Designing a minibinder against the DNA mismatch repair protein MutS

The starting design was a 66-residue helical minibinder that rested mainly by its second helix against bacterial MutS, a DNA mismatch repair protein. Every structure and binding outcome described here came from computation, and none from experiment.

Target sequence, possibly a single domain of the protein: MSIQDSEEDQIEYPITSEIDLHTFRPNEVSSLLREYIKECRERDILEIRVIHGKGTGTLREGVHRLLDQMHNEVRSYRLGDETSGSWGATLVMLNRL

Starting design: PTPEERIRIIEDMIATIEFMERVIRMIEETNAEGPSPENEAAIANLRLVLYVLKKLLERYKRELLQ

Predicted complex (target, then binder):
């Protein structure tokens, strides 16, 4: 089993296809999500799940507004709440780099 | 953003990172006493967010120096 030393950080806490942002402030979420999407695309992770919570919908709307602005990076997205008590998650399909 | 705005953003990010590191440690200590799926999921998610935030901080520092 070979290990890439320069990528041990990825092994320790690898970028995964799901991120939960529901506990963060709206002004933090925009920058975080942009960077997370960048990191995902660099790793060819193109189907992701963003958990924003149910609350008043403010964070959800902010997430959707950001995704709408990211024309080059985001191919499509949809709300995933019908399939489960998913706590207000959005499923995002990203464009390859 | 102005240089002053960039400095405030960086300071806020550093403070957030330090806070998240403390929260992660607290949850890890709780989880060590009695592991739970909820705590394990929270730790994993916070480490992911922390990693992304540190990458954003690195990028933003580079932009300020240019």
């Amino acid at each position: 089993m070979s290990i890439q030393d320069s990528e041990e950080d990825q092994i320790e806490y690898p970028i995964t296809s799901e991120i939960d942002l529901h506990t963060f402030r709206p002004n933090e979420v925009s920058s975080l999500l942009r960077e997370y999407i960048k990191e995902c695309r660099e790793r060819d992770i193109l189907e992701i799940r963003v958990i924003h919570g149910k609350g008043t919908g403010t964070l959800r709307e902010g997430v959707h507004r950001l995704l709408d602005q990211m024309h080059n990076e985001v191919r499509s997205y949809r709300l995933g709440d019908e399939t489960s008590g998913s706590w207000g998650a959005t499923l995002v399909m990203l464009n390859r780099l | 953003p102005t240089p002053e705005e960039r400095i405030r953003i960086i300071e806020d990010m550093i403070a957030t990172i330090e806070f998240m590191e403390r929260v992660i440690r607290m949850i890890e200590e709780t989880n060590a006493e009695g592991p739970s799926p909820e705590n394990e999921a929270a730790i994993a998610n916070l480490r992911l967010v922390l990693y992304v935030l540190k990458k954003l901080l690195e990028r933003y520092k580079r932009e300020l120096l240019q």

Binder Leu48, Val49, Val52 and Leu53 formed a hydrophobic strip over a patch made of target Ile15, Ile19, Phe24, Leu32 and Tyr36. At one end, binder Asn45 hydrogen-bonded to the backbone of target Asp20, and binder Arg47 lay against target Tyr13. Binder Tyr51 met target Tyr13 and Ile15 and hydrogen-bonded to target Arg43. Farther along, binder Lys55, Leu56 and Arg59 gathered around target Glu35, with Arg59 forming a salt bridge. The binder's first helix contributed Met20, which leaned on target Phe24.

Each trial edited the best design so far, called the parent, and was compared with it.

1. If T16L were made, binding would probably be improved. Thr16, on the binder's first helix, had only grazed target Glu28, whereas leucine settled against it. The longer nonpolar side chain may have covered the methylene groups of the glutamate more fully. The edit was carried forward.

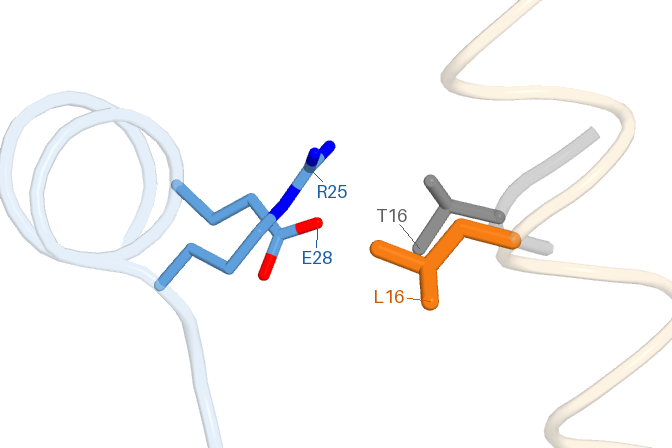
T16L near target Arg25 and Glu28, with the old side chain in gray, the new one in orange and target residues in blue. Only one of the repeated predictions is pictured each time, with dashes for its possible hydrogen bonds; the text counts only contacts that most of the models share.

2. With E21R, binding was predicted to be comparable to the parent's. Neither glutamate nor arginine at this first-helix position kept a stable contact with the target, which probably explained why reversing the charge mattered so little. The parent was retained.

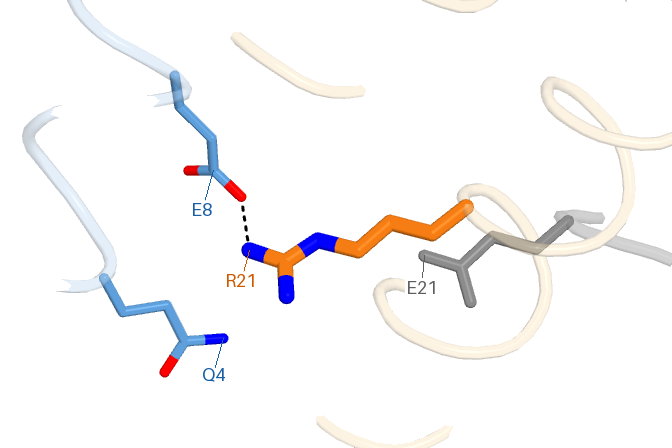
E21R, shown with target Gln4 and Glu8.

3. The V52W variant was predicted to bind far less tightly than the parent. Binder Val52 had sat in the middle of the second helix's binding face, among target Leu32, Glu35 and Tyr36. The variant could not be placed reliably on the target, so its contacts were unknown, but an indole ring was probably too large for a space that suited valine. The edit was dropped.

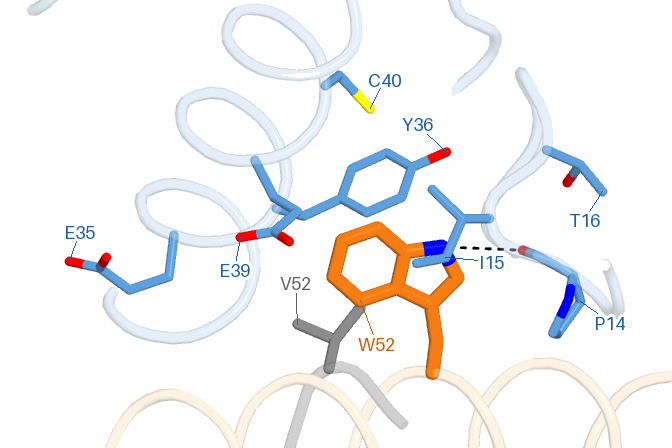
V52W, with target residues including Ile15, Glu35, Tyr36 and Glu39.

4. The L56Y form performed on a par with the parent in predicted binding. In the parent, Leu56 on the binder's second helix touched target Ser31, and tyrosine reached both Ser31 and Glu35. Binder Leu48 also gained contact with target Tyr13. This site appeared to have room for a ring, but the added contacts brought no clear benefit, and leucine stayed.

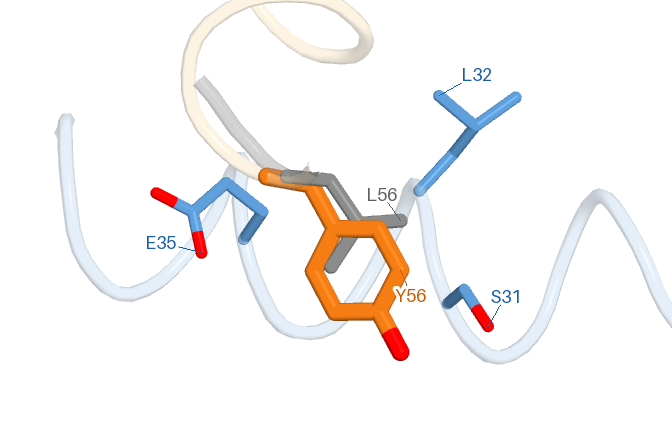
L56Y beside target Ser31, Leu32 and Glu35.

5. Y51E was flagged for a large predicted loss of affinity. Binder Tyr51 had lain against target Ile15 and hydrogen-bonded to target Arg43, while glutamate only brushed target Glu39 and Arg43. The binder shifted: its Leu48 and Val49 found new contacts, but its Met20 left target Phe24 and its Asn45 left target Asp20. Glutamate could in principle pair with arginine, yet losing the ring and placing a negative charge near target Glu39 probably cost more. The edit was discarded.

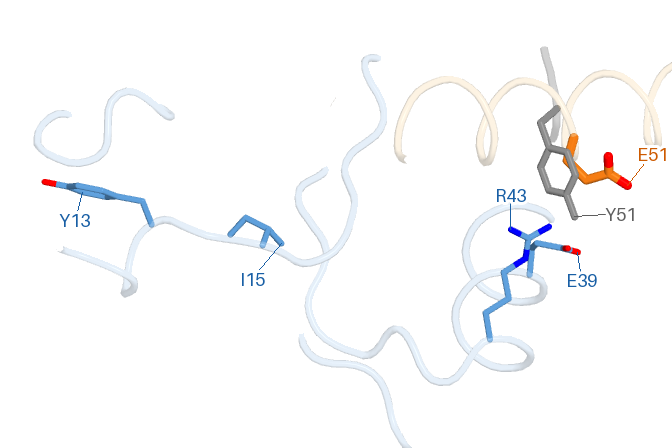
Y51E, with target Tyr13, Ile15, Glu39 and Arg43.

6. If V52M were made, binding would be expected to suffer. Methionine kept the valine's contacts with target Glu35 and Tyr36 but exchanged target Leu32 for Glu39. Binder Lys55 gained a salt bridge to that glutamate, which was not enough to compensate. Together with the tryptophan result, this suggested that the site suited a compact side chain, and Val52 remained.

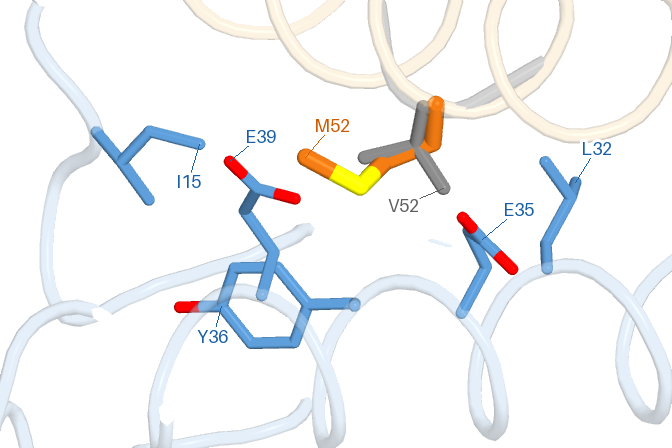
V52M among target Ile15, Leu32, Glu35, Tyr36 and Glu39.

7. With Y51F, predicted binding was about the same as the parent's. Phenylalanine lost the hydrogen bond to target Arg43, kept the contact with target Ile15 and added one with target Glu39. Since this edit removed only the hydroxyl, the ring appeared to be the more important part of the tyrosine. The parent was unchanged.

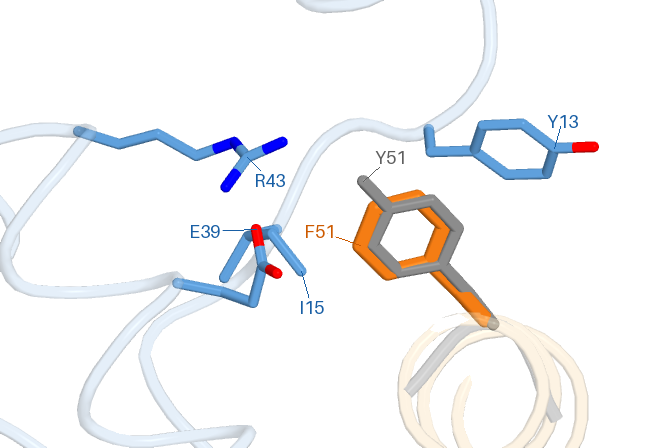
Y51F alongside target Tyr13, Ile15, Glu39 and Arg43.

8. The L53Y variant was computed to bind less tightly than the parent. Both side chains at this second-helix position touched target Leu32, and binder Arg59 was no longer near the like charge of target Lys38, so the contacts did not explain the loss. A larger, more polar side chain may simply have fitted less well. Leucine was kept.

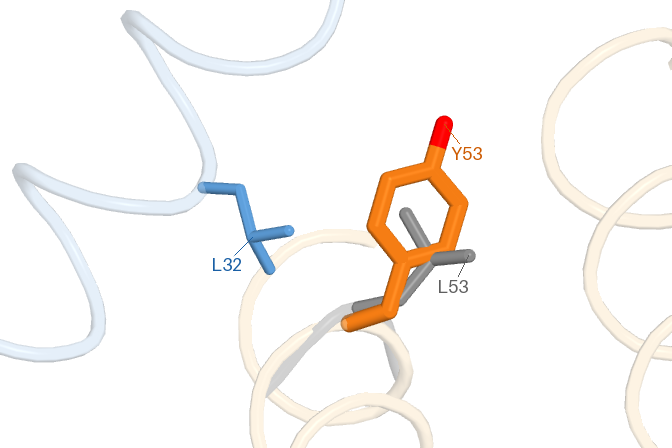
L53Y next to target Leu32.

9. The form carrying P3I and M20Q performed better than the parent in predicted binding. Both edits lay in the binder's first helix. Position 3 had no lasting target contact before or after, and Gln20 rested on target Phe24 as methionine had. Binder Val49 lost its contact with target Leu32. Glutamine can lie against an aromatic ring while offering water a polar end, but the contacts gave no clear reason for the gain, and neither edit could be credited alone. Both were carried forward.

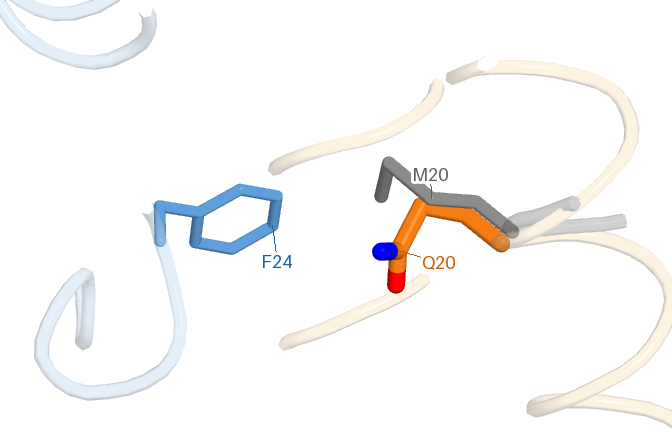
M20Q next to target Phe24.

10. L56P with Y60Q was flagged for a large drop in predicted affinity. On the binder's second helix, Pro56 kept the leucine's contact with target Glu35 but not with Ser31, and Gln60 lost the tyrosine's faint touch on that serine. Binder Leu16 and Gln20 also parted from target Glu28 and Phe24, although binder Val49 regained target Leu32. Proline lacks the backbone NH used in helical hydrogen bonding, so distortion was a plausible cause, but the edits were not tested separately. Neither was kept.

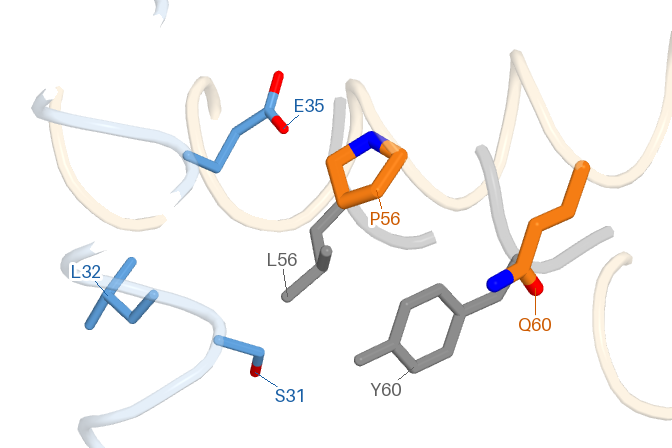
L56P and Y60Q, with target Ser31, Leu32 and Glu35.

11. If Q20M and L48I were made together, predicted binding would be compromised. The restored methionine still met target Phe24. Isoleucine at binder position 48 kept target Ile19 and Tyr36 but traded Ile15 for Pro14 and Thr16. Binder Leu16 lost target Glu28, while binder Val49 and Tyr51 gained target Leu32 and Glu39, respectively. Branching closer to the backbone may have changed the fit at position 48, though the reversal at position 20 could also have contributed. The parent stood.

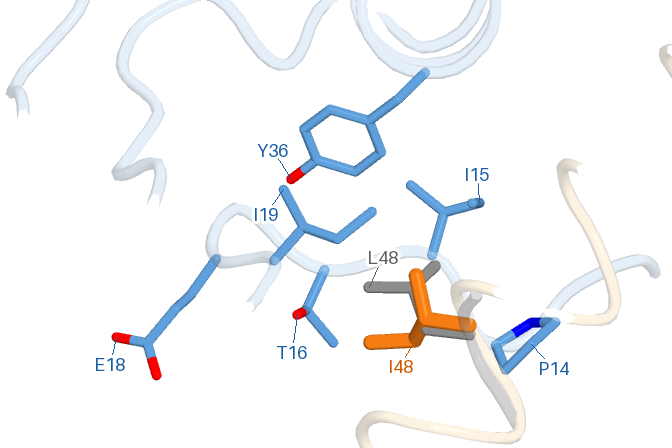
L48I, with target residues including Pro14, Ile15, Thr16, Ile19 and Tyr36.

12. With M13T, binding was expected to be better than the parent's. Neither residue at this first-helix position held a consistent contact with the target, but binder Val49 recovered its contact with target Leu32. That contact had also returned in the two preceding variants, so it was a weak explanation by itself. The effect may have been indirect, perhaps through how the binder's helices sat together. The edit was carried forward.

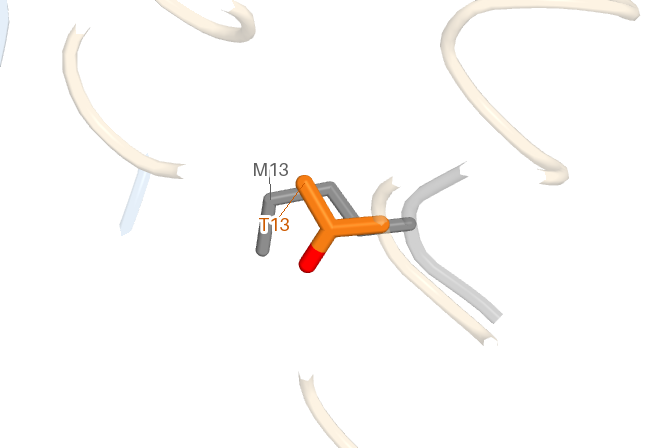
M13T, with no target residue near enough to be drawn.

13. The Y51K variant was predicted to bind far less tightly than the parent. Binder Tyr51 had touched target Tyr13, Ile15 and Glu39 and hydrogen-bonded to target Arg43. Lysine lost these contacts and put a positive charge beside that arginine. The binder moved, separating its Gln20 from target Phe24 and its Asn45 from target Asp20. New first-helix contacts, including a salt bridge from binder Asp12 to target Arg25, did not make up the difference. With both charges having fared badly here, loss of the ring was the likely common cause. Tyrosine stayed.

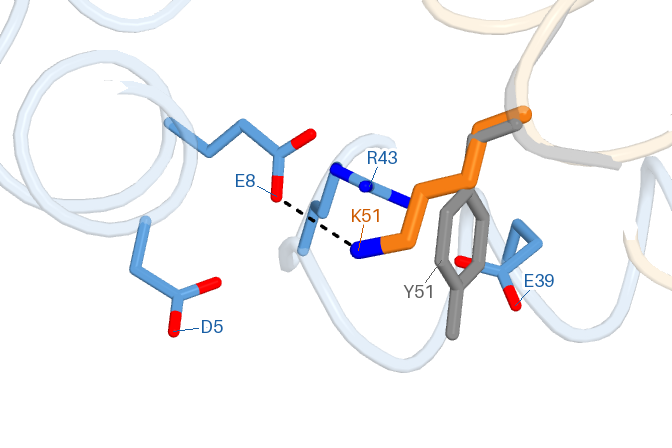
Y51K, with the old binder laid onto the new pose and target Asp5, Glu8, Glu39 and Arg43 drawn.

14. The K55R form matched the parent in modelled binding. Arginine on the binder's second helix kept the lysine's contacts with target Glu35 and Glu39 and added a salt bridge to Glu39. Either positive side chain seemed to suit this acidic patch, and the bridge may have added little because water competes for charged groups at a surface. The edit was not adopted.

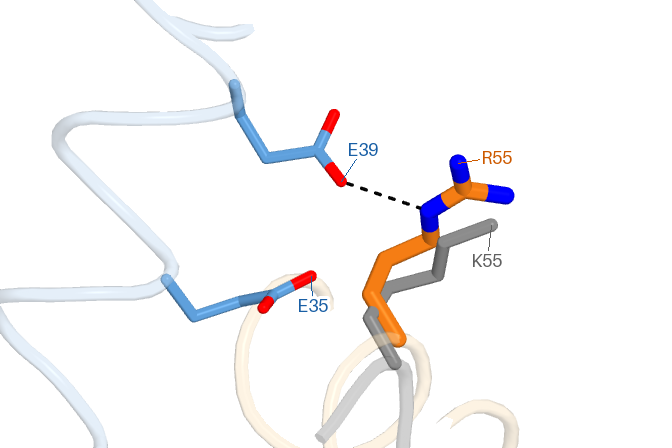
K55R beside target Glu35 and Glu39.

15. Y51F, tried again on the newer parent, was flagged as probably neutral for predicted affinity. Phenylalanine stayed against target Tyr13 and Ile15 while giving up the contact with target Glu39 and the hydrogen bond to target Arg43. This again suggested that the ring mattered more than the hydroxyl. The parent was retained.

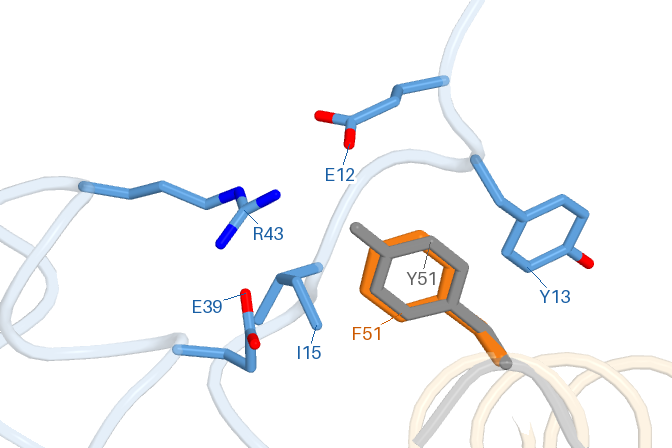
Y51F, with target Glu12, Tyr13, Ile15, Glu39 and Arg43.

16. If R47V and L48W were made together, binding would be expected to weaken greatly. On the binder's second helix, Val47 lost the arginine's contact with target Tyr13. Binder Trp48 kept target Ile19 and Tyr36 and reached Thr16, but lost the leucine's contacts with target Tyr13 and Ile15, including a backbone hydrogen bond to Tyr13. Binder Lys55 also left target Glu35. A looser hold on the target loop bearing Tyr13 and Ile15 was a likely cause, though the blame could not be divided between the edits. Both were dropped.

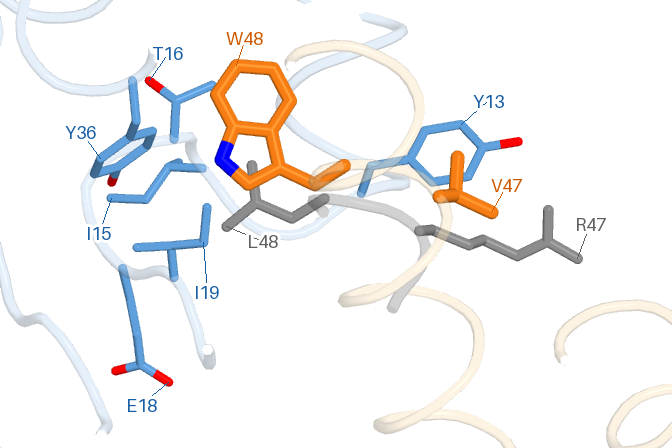
L48W and R47V, with target residues including Tyr13, Ile15, Thr16, Ile19 and Tyr36.

The best design overall was the one from trial 12, carrying P3I, M13T, T16L and M20Q. Its predicted binding was far better than the starting design's, and its interface was modelled with confidence. All the retained edits lay in the first helix, leaving the sequence of the main binding helix unchanged.

Final design: PTIEERIRIIEDTIALIEFQERVIRMIEETNAEGPSPENEAAIANLRLVLYVLKKLLERYKRELLQ

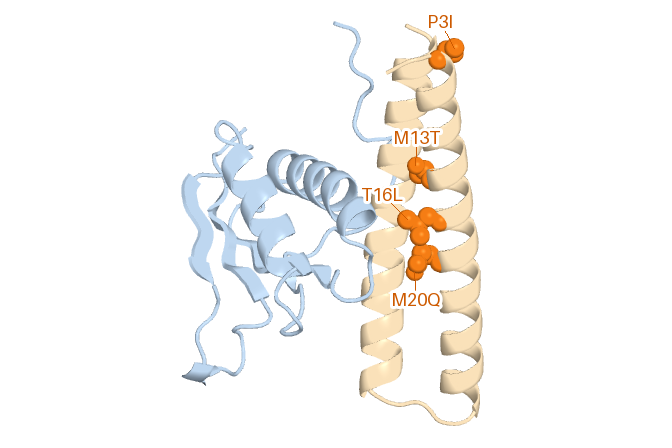
The whole final complex, with the target in pale blue, the binder in pale orange and the side chains that differ from the start as orange spheres.

Against this target, the predictions favored a closely fitting aliphatic strip on an intact second helix. Binder Leu48 lay over target Tyr13, Ile15, Ile19 and Tyr36, a compact binder Val52 sat among target Leu32, Glu35 and Tyr36, and binder Val49 and Leu53 completed the strip. Binder position 51 called for an aromatic ring, with tyrosine and phenylalanine serving about equally. Around this core, binder position 55 accepted lysine or arginine facing target Glu35 and Glu39, and position 56 accepted leucine or tyrosine. Binder Asn45 and Arg59 supplied polar links to target Asp20 and Glu35, although neither was edited.

On the binder's first helix, the predictions favored leucine at 16 against target Glu28, threonine at 13, and glutamine at 20 together with isoleucine at 3. They disfavored a charged residue at binder position 51, larger side chains at 52 and tyrosine at 53. On the less direct evidence of paired edits, they also argued against isoleucine or tryptophan at 48 and proline within the binding helix.